# Redesigning a minibinder for peptidoglycan-associated lipoprotein

The target is peptidoglycan-associated lipoprotein from unclassified Elusimicrobiota.

Target sequence: MISKIIRRRAGRTAALCLVFALGACTKAKLVKKPSADVQPAAQTETGWMDEPDIHNAQFAANPELRPVHFGFDRYYLDEAAREILRQNAEVIKKKPEWEVLVEGHCDERGTVQYNLALGQKRAQVTRKYYLMLGIPGDRIATISYGEENPVCREATDECWLKNRRAEAKIKTPLTRKASSTESMQQAAPQ

Starting binder: GLNERVQAENRELVKRVYRRELRRLKAEGASEEEFEALRAAFEPLFRLFGPSAEELEDIWREVR

The predicted pose of the binder on its target:
Amino acid sequence: MISKIIRRRAGRTAALCLVFALGACTKAKLVKKPSADVQPAAQTETGWMDEPDIHNAQFAANPELRPVHFGFDRYYLDEAAREILRQNAEVIKKKPEWEVLVEGHCDERGTVQYNLALGQKRAQVTRKYYLMLGIPGDRIATISYGEENPVCREATDECWLKNRRAEAKIKTPLTRKASSTESMQQAAPQ
Amino acid sequence: GLNERVQAENRELVKRVYRRELRRLKAEGASEEEFEALRAAFEPLFRLFGPSAEELEDIWREVR
């Protein structure tokens, strides 16, 4: 009985020693305290997380524009993602007045600064694909939210997949009253 | 145009996240080495998203 425990300990110690290279683990935990931070169950603290404008309020989701999802630590568009972007582009092309914001998002794993950069890469690769599909570059921009705007907060593979995404939001120019005049100006696209 | 407007908002988000992380380290009594590591980790983000080293320094002084 005791000898089995000793064998187990030796093998685990070797593997854990590599992970133990996190000797700054206690200090790194201080830098990476994300779990407690993403626990907004404290209903009273929503103010400081949402107070300014983490979401671009001028751009809104549109149900015809579907998000694309990414593998862990990746920003590659697979064939399923590219098909979704082709379908989204057909909708966007019918609305030449739309401004499009491509948001990049990450799950909570990793540092917040790492995920801000990864979110930007996801947004940029998605924008690049929209440009290839014919969306004019002056109508489409990118933003990264990193891990700051999750769609779910559980520490599960399902939730993490939902968060590893790029999504398009739209803003219509407030050209007031459906500006028939602008339509006439646009009707000279020779 | 649109990119410029959005970049300003992304820059403000990055600054806000930096300020939050510095405040967390301060509240937890982090070492000077931990503060310097966080600052170093954010400098490339400011180059990516546009604000200057002066803006990082201003936030640093505000929190410290």

Every structure and outcome here comes from computational prediction, with nothing measured in a lab.

## G1S/E9Q/L45A

After G1S/E9Q/L45A, the binder is predicted to bind tighter. Gln9, on its first helix, drops a negative charge but keeps the hydrogen bond to target Asn56. Ala45, on the second, gives up leucine's packing against target Gln113, Leu116 and Ala117, while position 1 stays unengaged. Binder Asn3 and Gln7 gain hydrogen bonds to the backbone of target Thr142. No single change can take credit, and all three enter the current lead.

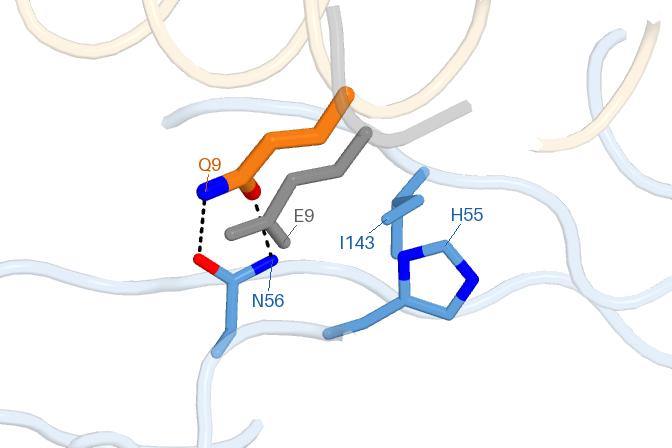
E9Q beside target His55, Asn56 and Ile143, with the old side chain gray, the new one orange and target residues blue. These views use one predicted model apiece and draw its polar contacts as dashes; some don't hold up in repeat predictions, and the text doesn't count them.

## V17W/F49Y

With V17W/F49Y in place, predicted binding falls sharply. In the current lead, Val17 rests on target Val112 and Leu116, and Phe49 on target Leu116, Ala117, Gln120 and Ser144. Larger side chains may crowd this patch, but the variant cannot be placed reliably, so its contacts are unknown.

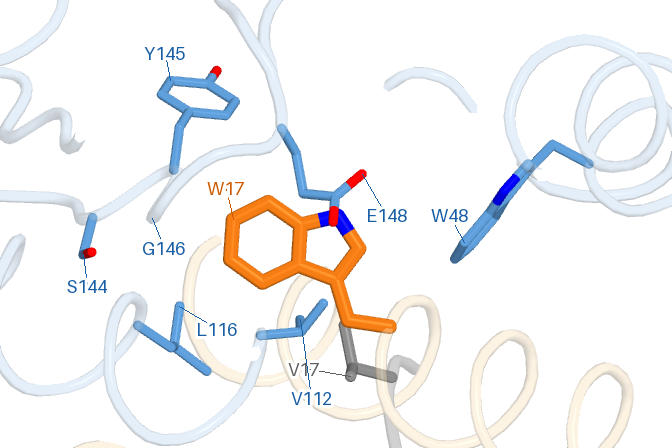
V17W near target Val112, Leu116 and Glu148.

## L2E/V6A/L38I

As far as binding the target goes, L2E/V6A/L38I is predicted to be highly detrimental. Binder Glu2 leaves leucine's site at target Arg139, Ile140 and Ala141, pairing with target Lys171 but sitting near the like-charged Glu99. Ala6 only grazes the target's Leu101, Ala141 and Ile143, which valine covered, and position 38 remains marginal. Lost hydrophobic packing is a plausible cause.

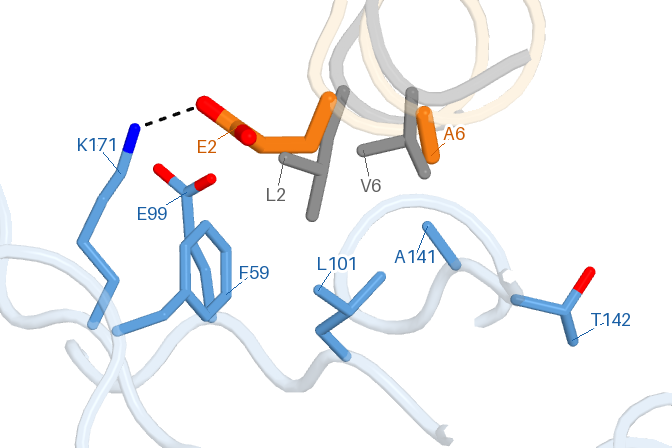
L2E/V6A near target Glu99, Leu101 and Lys171, with the old binder overlaid on the new pose.

## N3H/L48F

Here N3H/L48F is examined, and predicted binding is diminished. Binder Phe48 keeps leucine's contacts and also reaches target Lys121. However, His3 loses asparagine's hydrogen bond to target Thr142, and as the binder shifts, its Gln7 lets go of target Gln120 and Thr142. Those losses may outweigh the added packing.

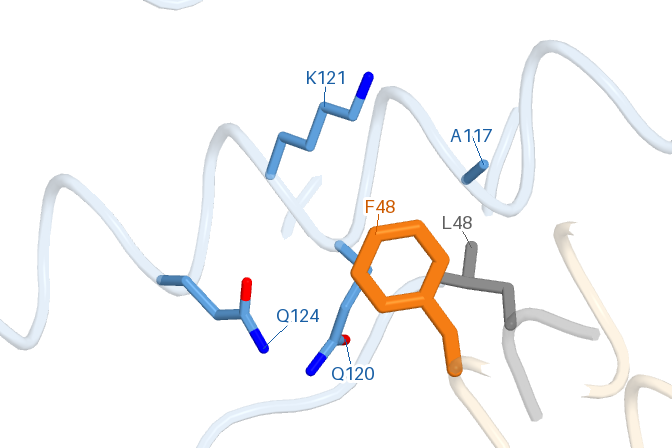
L48F beside target Ala117, Gln120 and Lys121.

## N3F/A41Q

With N3F/A41Q, the binder's modelled hold loosens greatly. Its Gln41 hydrogen-bonds to target Gln113, which alanine only brushed, but Phe3 finds no lasting partner. The bonds from binder positions 3 and 7 to target Thr142 vanish again, though neither change can be blamed alone.

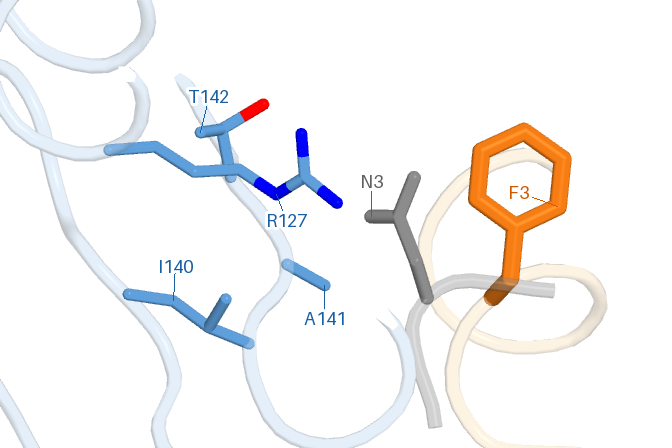
N3F near target Ala141 and Thr142.

## N10Q

After N10Q, the binder is expected to bind tighter. Its Gln10 keeps the packing on target Ile143 and the hydrogen bond to Ser144's backbone, and now also packs against Ser144, while bonds to Gln120 and Thr142 go. The longer amide may allow better seating: binder Leu2 reaches target Phe59, and binder Val17 reaches target Glu148. This becomes the current lead.

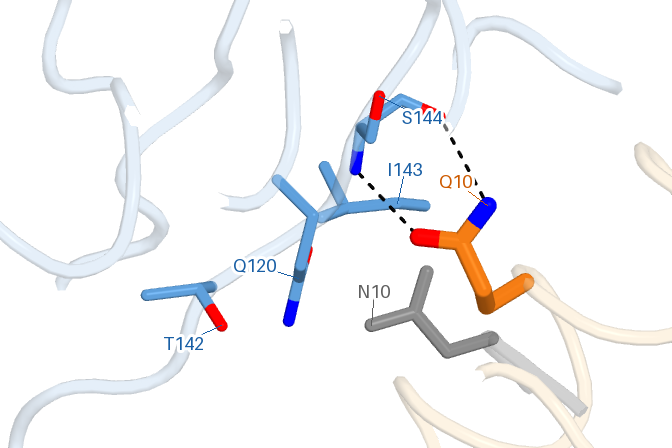
N10Q beside target Gln120, Thr142, Ile143 and Ser144.

## E36R

With E36R in place, predicted binding stays about level. Neither side chain engages the target from this spot on the binder's second helix, which may explain why reversing the charge matters little. The change is not kept.

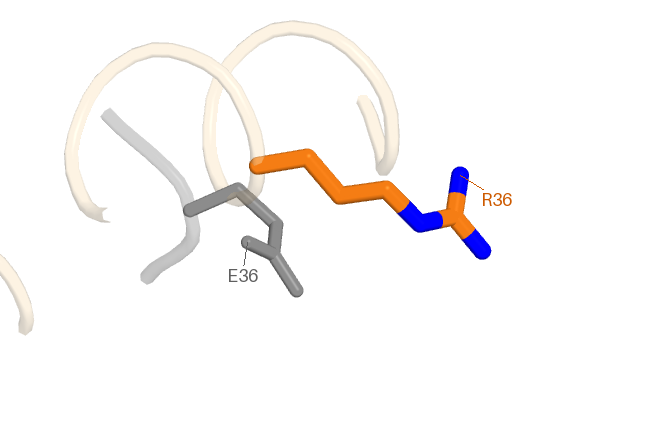
E36R, with no target residue close enough to draw.

## E28R

For binding the target, E28R is predicted to be neutral. Late in the binder's first helix, neither residue makes a stable contact. Binder Gln9 loses target Asn56 as the pose shifts, suggesting that bond is dispensable. The current lead stands.

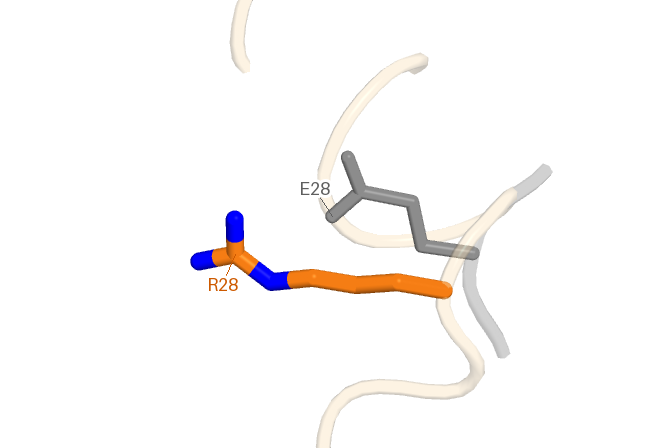
E28R, with no target residue within drawing range.

## N3S

Next comes N3S, and predicted binding is essentially unaffected. Since N10Q, binder Asn3 only skims target Ala141, so an unengaged serine probably has little to lose. The current lead keeps asparagine.

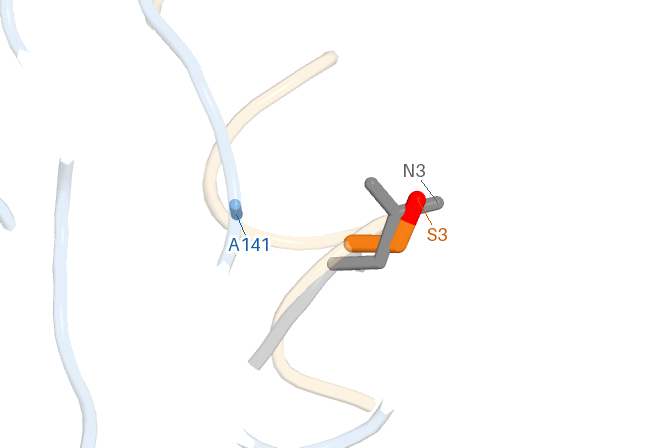
N3S near target Ala141.

## F42S

With F42S, the predicted hold on the target loosens markedly. Phe42, on the binder's second helix, lies against target Val112 and Gln113, whereas small, polar serine scarcely reaches Gln113. This lone change suggests that the ring's bulk matters, for covering the target and perhaps for bracing the binder's helices.

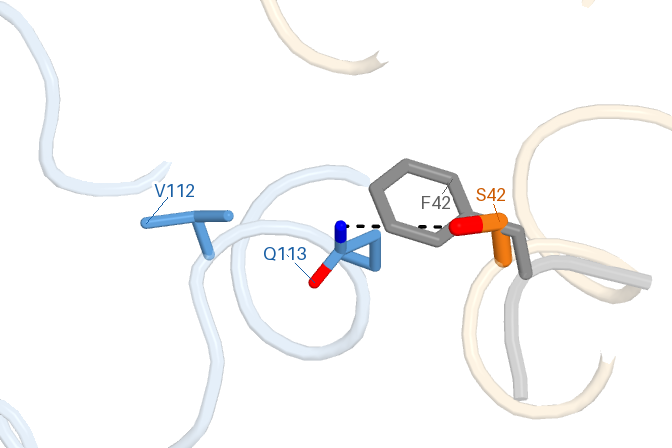
F42S beside target Val112 and Gln113.

## R5E/Q10R

After R5E/Q10R, the binder is predicted to bind far more loosely. Its position 5 trades a salt bridge with target Glu99 for one with Lys171 and a hydrogen bond to Asn56. Binder Arg10 bonds to target Thr142 instead of Ser144. The new pairings look reasonable but may pull the binder out of place, since its Val6 loses target Ile143 and its Phe42 loses target Val112.

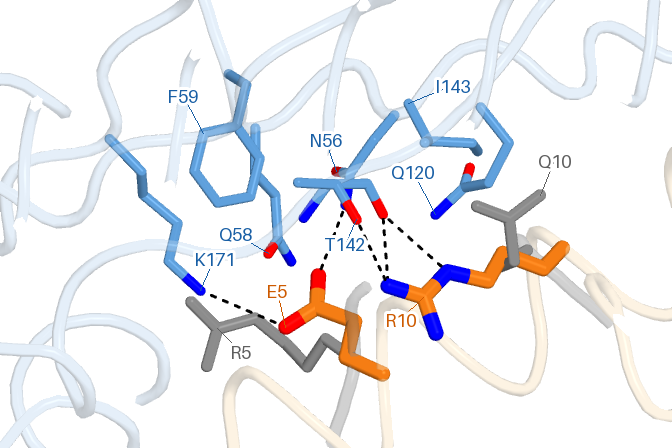
R5E/Q10R near target Asn56, Thr142, Ile143 and Lys171.

## V6M/Q10N

With V6M/Q10N in place, computed binding stays roughly level. Binder Met6 retains target Leu101 and Ala141 but loses Ile143. Binder Asn10 keeps the backbone bond to target Ser144 and regains Gln120. Glutamine did better earlier, so methionine may offset the reversal, though it is never tested alone. Neither change is kept.

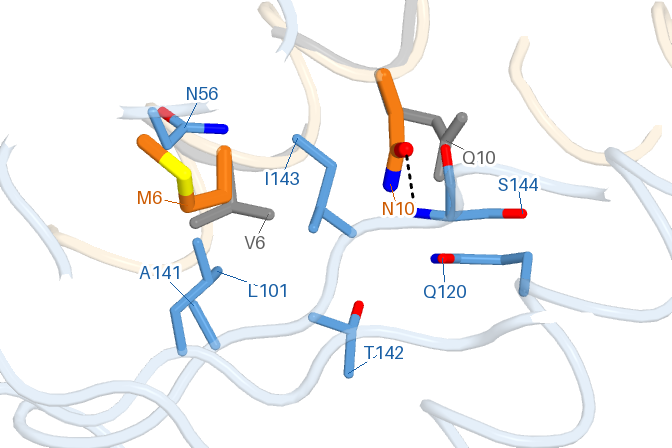
V6M/Q10N near target Leu101, Gln120, Ala141 and Ser144, with the old binder overlaid on the new pose.

## F42Y

As far as predicted binding goes, F42Y is neutral. Binder Tyr42 loses phenylalanine's contact with target Val112 but still lies against Gln113. Set beside serine, this suggests that a hydroxyl is tolerable provided the ring remains. Phe42 stays in the current lead.

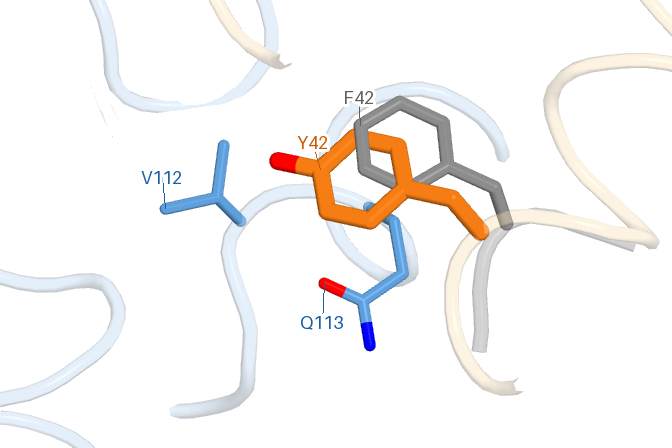
F42Y beside target Val112 and Gln113.

## Q10N/E21P/R24H

Here the variant is Q10N/E21P/R24H, and predicted binding is greatly diminished. Binder Asn10 recovers bonds to target Gln120 and Thr142, but Pro21 loses glutamate's contact with target Val112, and His24 loses arginine's faint touch on target Leu30. Proline lacks the backbone hydrogen a helix needs, so it may distort the first helix, where Arg5 and Leu13 also lose their partners.

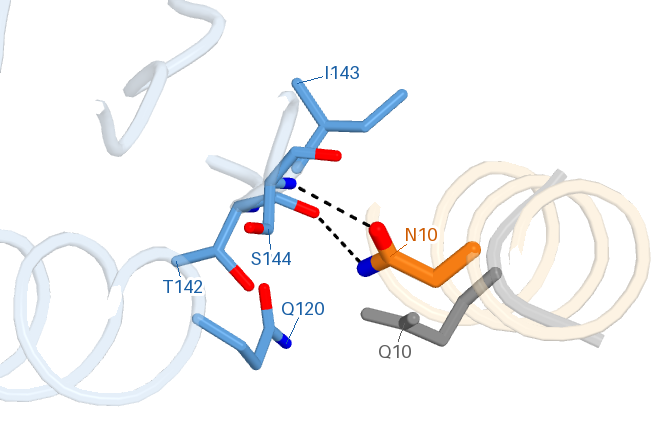
Q10N beside target Gln120, Thr142 and Ser144.

## P51L/E57D

With P51L/E57D, the binder's predicted hold tightens. Position 51 lies in a binder loop and 57 in the third helix, and neither engages the target before or after. Binder Gln7 regains its bond to target Thr142's backbone, but the contacts do not explain how these changes help. Both join the current lead.

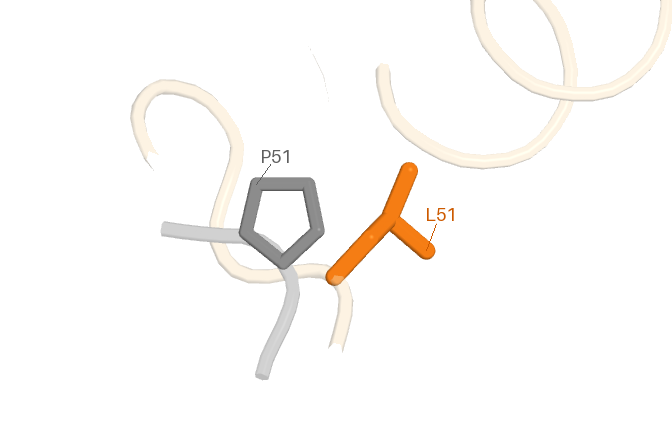
P51L, with no target residue near enough to show.

## Q10V

After Q10V, the binder is expected to bind much more loosely. Its Val10 still packs against target Ile143, but cannot make glutamine's hydrogen bond to the backbone of Ser144. Every variant that puts something other than an amide here fares badly, which suggests that this bond is an anchor.

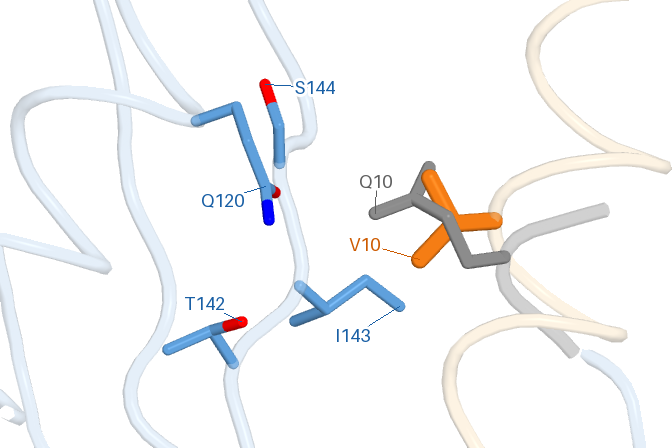
Q10V beside target Ile143 and Ser144.

## L2F/Y18F/P44R

With L2F/Y18F/P44R in place, expected binding holds about steady. Binder Phe2 keeps leucine's partners and adds target Val100, while binder Val6 slips off target Ile143. Positions 18 and 44 remain out of contact. The site around position 2 seems to accept a larger hydrophobic group, but the current lead is unchanged.

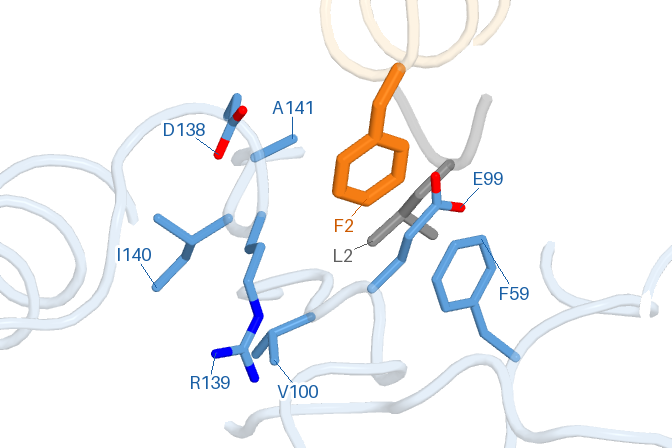
L2F among target Phe59, Glu99, Val100 and Ile140.

## E4P/L13V/F49L

For binding the target, E4P/L13V/F49L is predicted to be strongly detrimental. Binder Val13 still meets target Tyr145, but Leu49 loses phenylalanine's contacts with target Leu116 and Gln120. Position 4 has no partner either way, though proline could unsettle the first helix. The variant does not separate these effects.

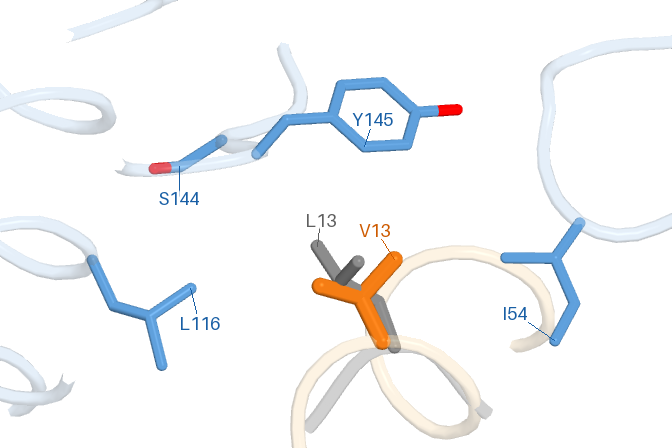
L13V near target Leu116 and Tyr145, with the old binder overlaid on the new pose.

## The resulting design

The best design carries G1S/E9Q/N10Q/L45A/P51L/E57D. It is predicted to bind far better than the starting binder, with a confidently modelled interface.

Final sequence: SLNERVQAQQRELVKRVYRRELRRLKAEGASEEEFEALRAAFEPAFRLFGLSAEELDDIWREVR

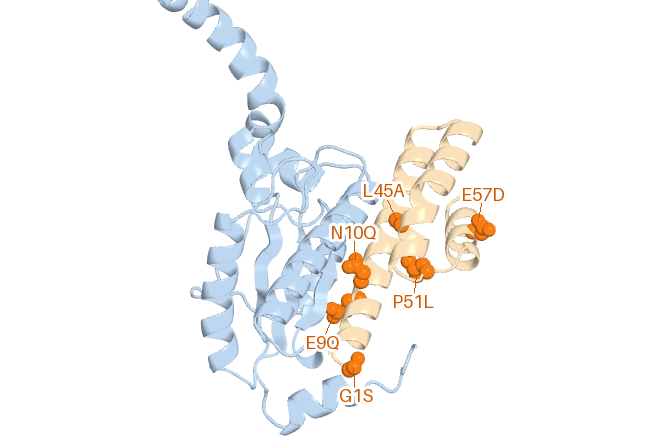
The whole final complex, with the target pale blue, the binder pale orange and side chains that differ from the start as orange spheres.

## What this target wants

The predictions favor a binder helix laid along the target strand from Ile140 to Ser144. Binder position 10 needs an amide that can bond to target Ser144's backbone, preferably glutamine. Hydrophobic residues suit the nearby binder positions: leucine or phenylalanine at 2, and valine or methionine at 6. Further along, binder Leu13 covers target Tyr145, and binder Val17 covers target Val112 and Leu116. Binder Arg5 and Arg20 form salt bridges with target Glu99 and Glu148, though neither is tested alone.

On the binder's second helix, the predictions favor an aromatic ring at 42 against target Gln113 and, less certainly, phenylalanine at 49 against target Leu116 and Gln120.

The clearest binder changes to avoid are valine at 10 and serine at 42. Combined variants also caution against proline in the first helix, acids at 2 or 5, large rings at 3 or 17, alanine at 6 and arginine at 10.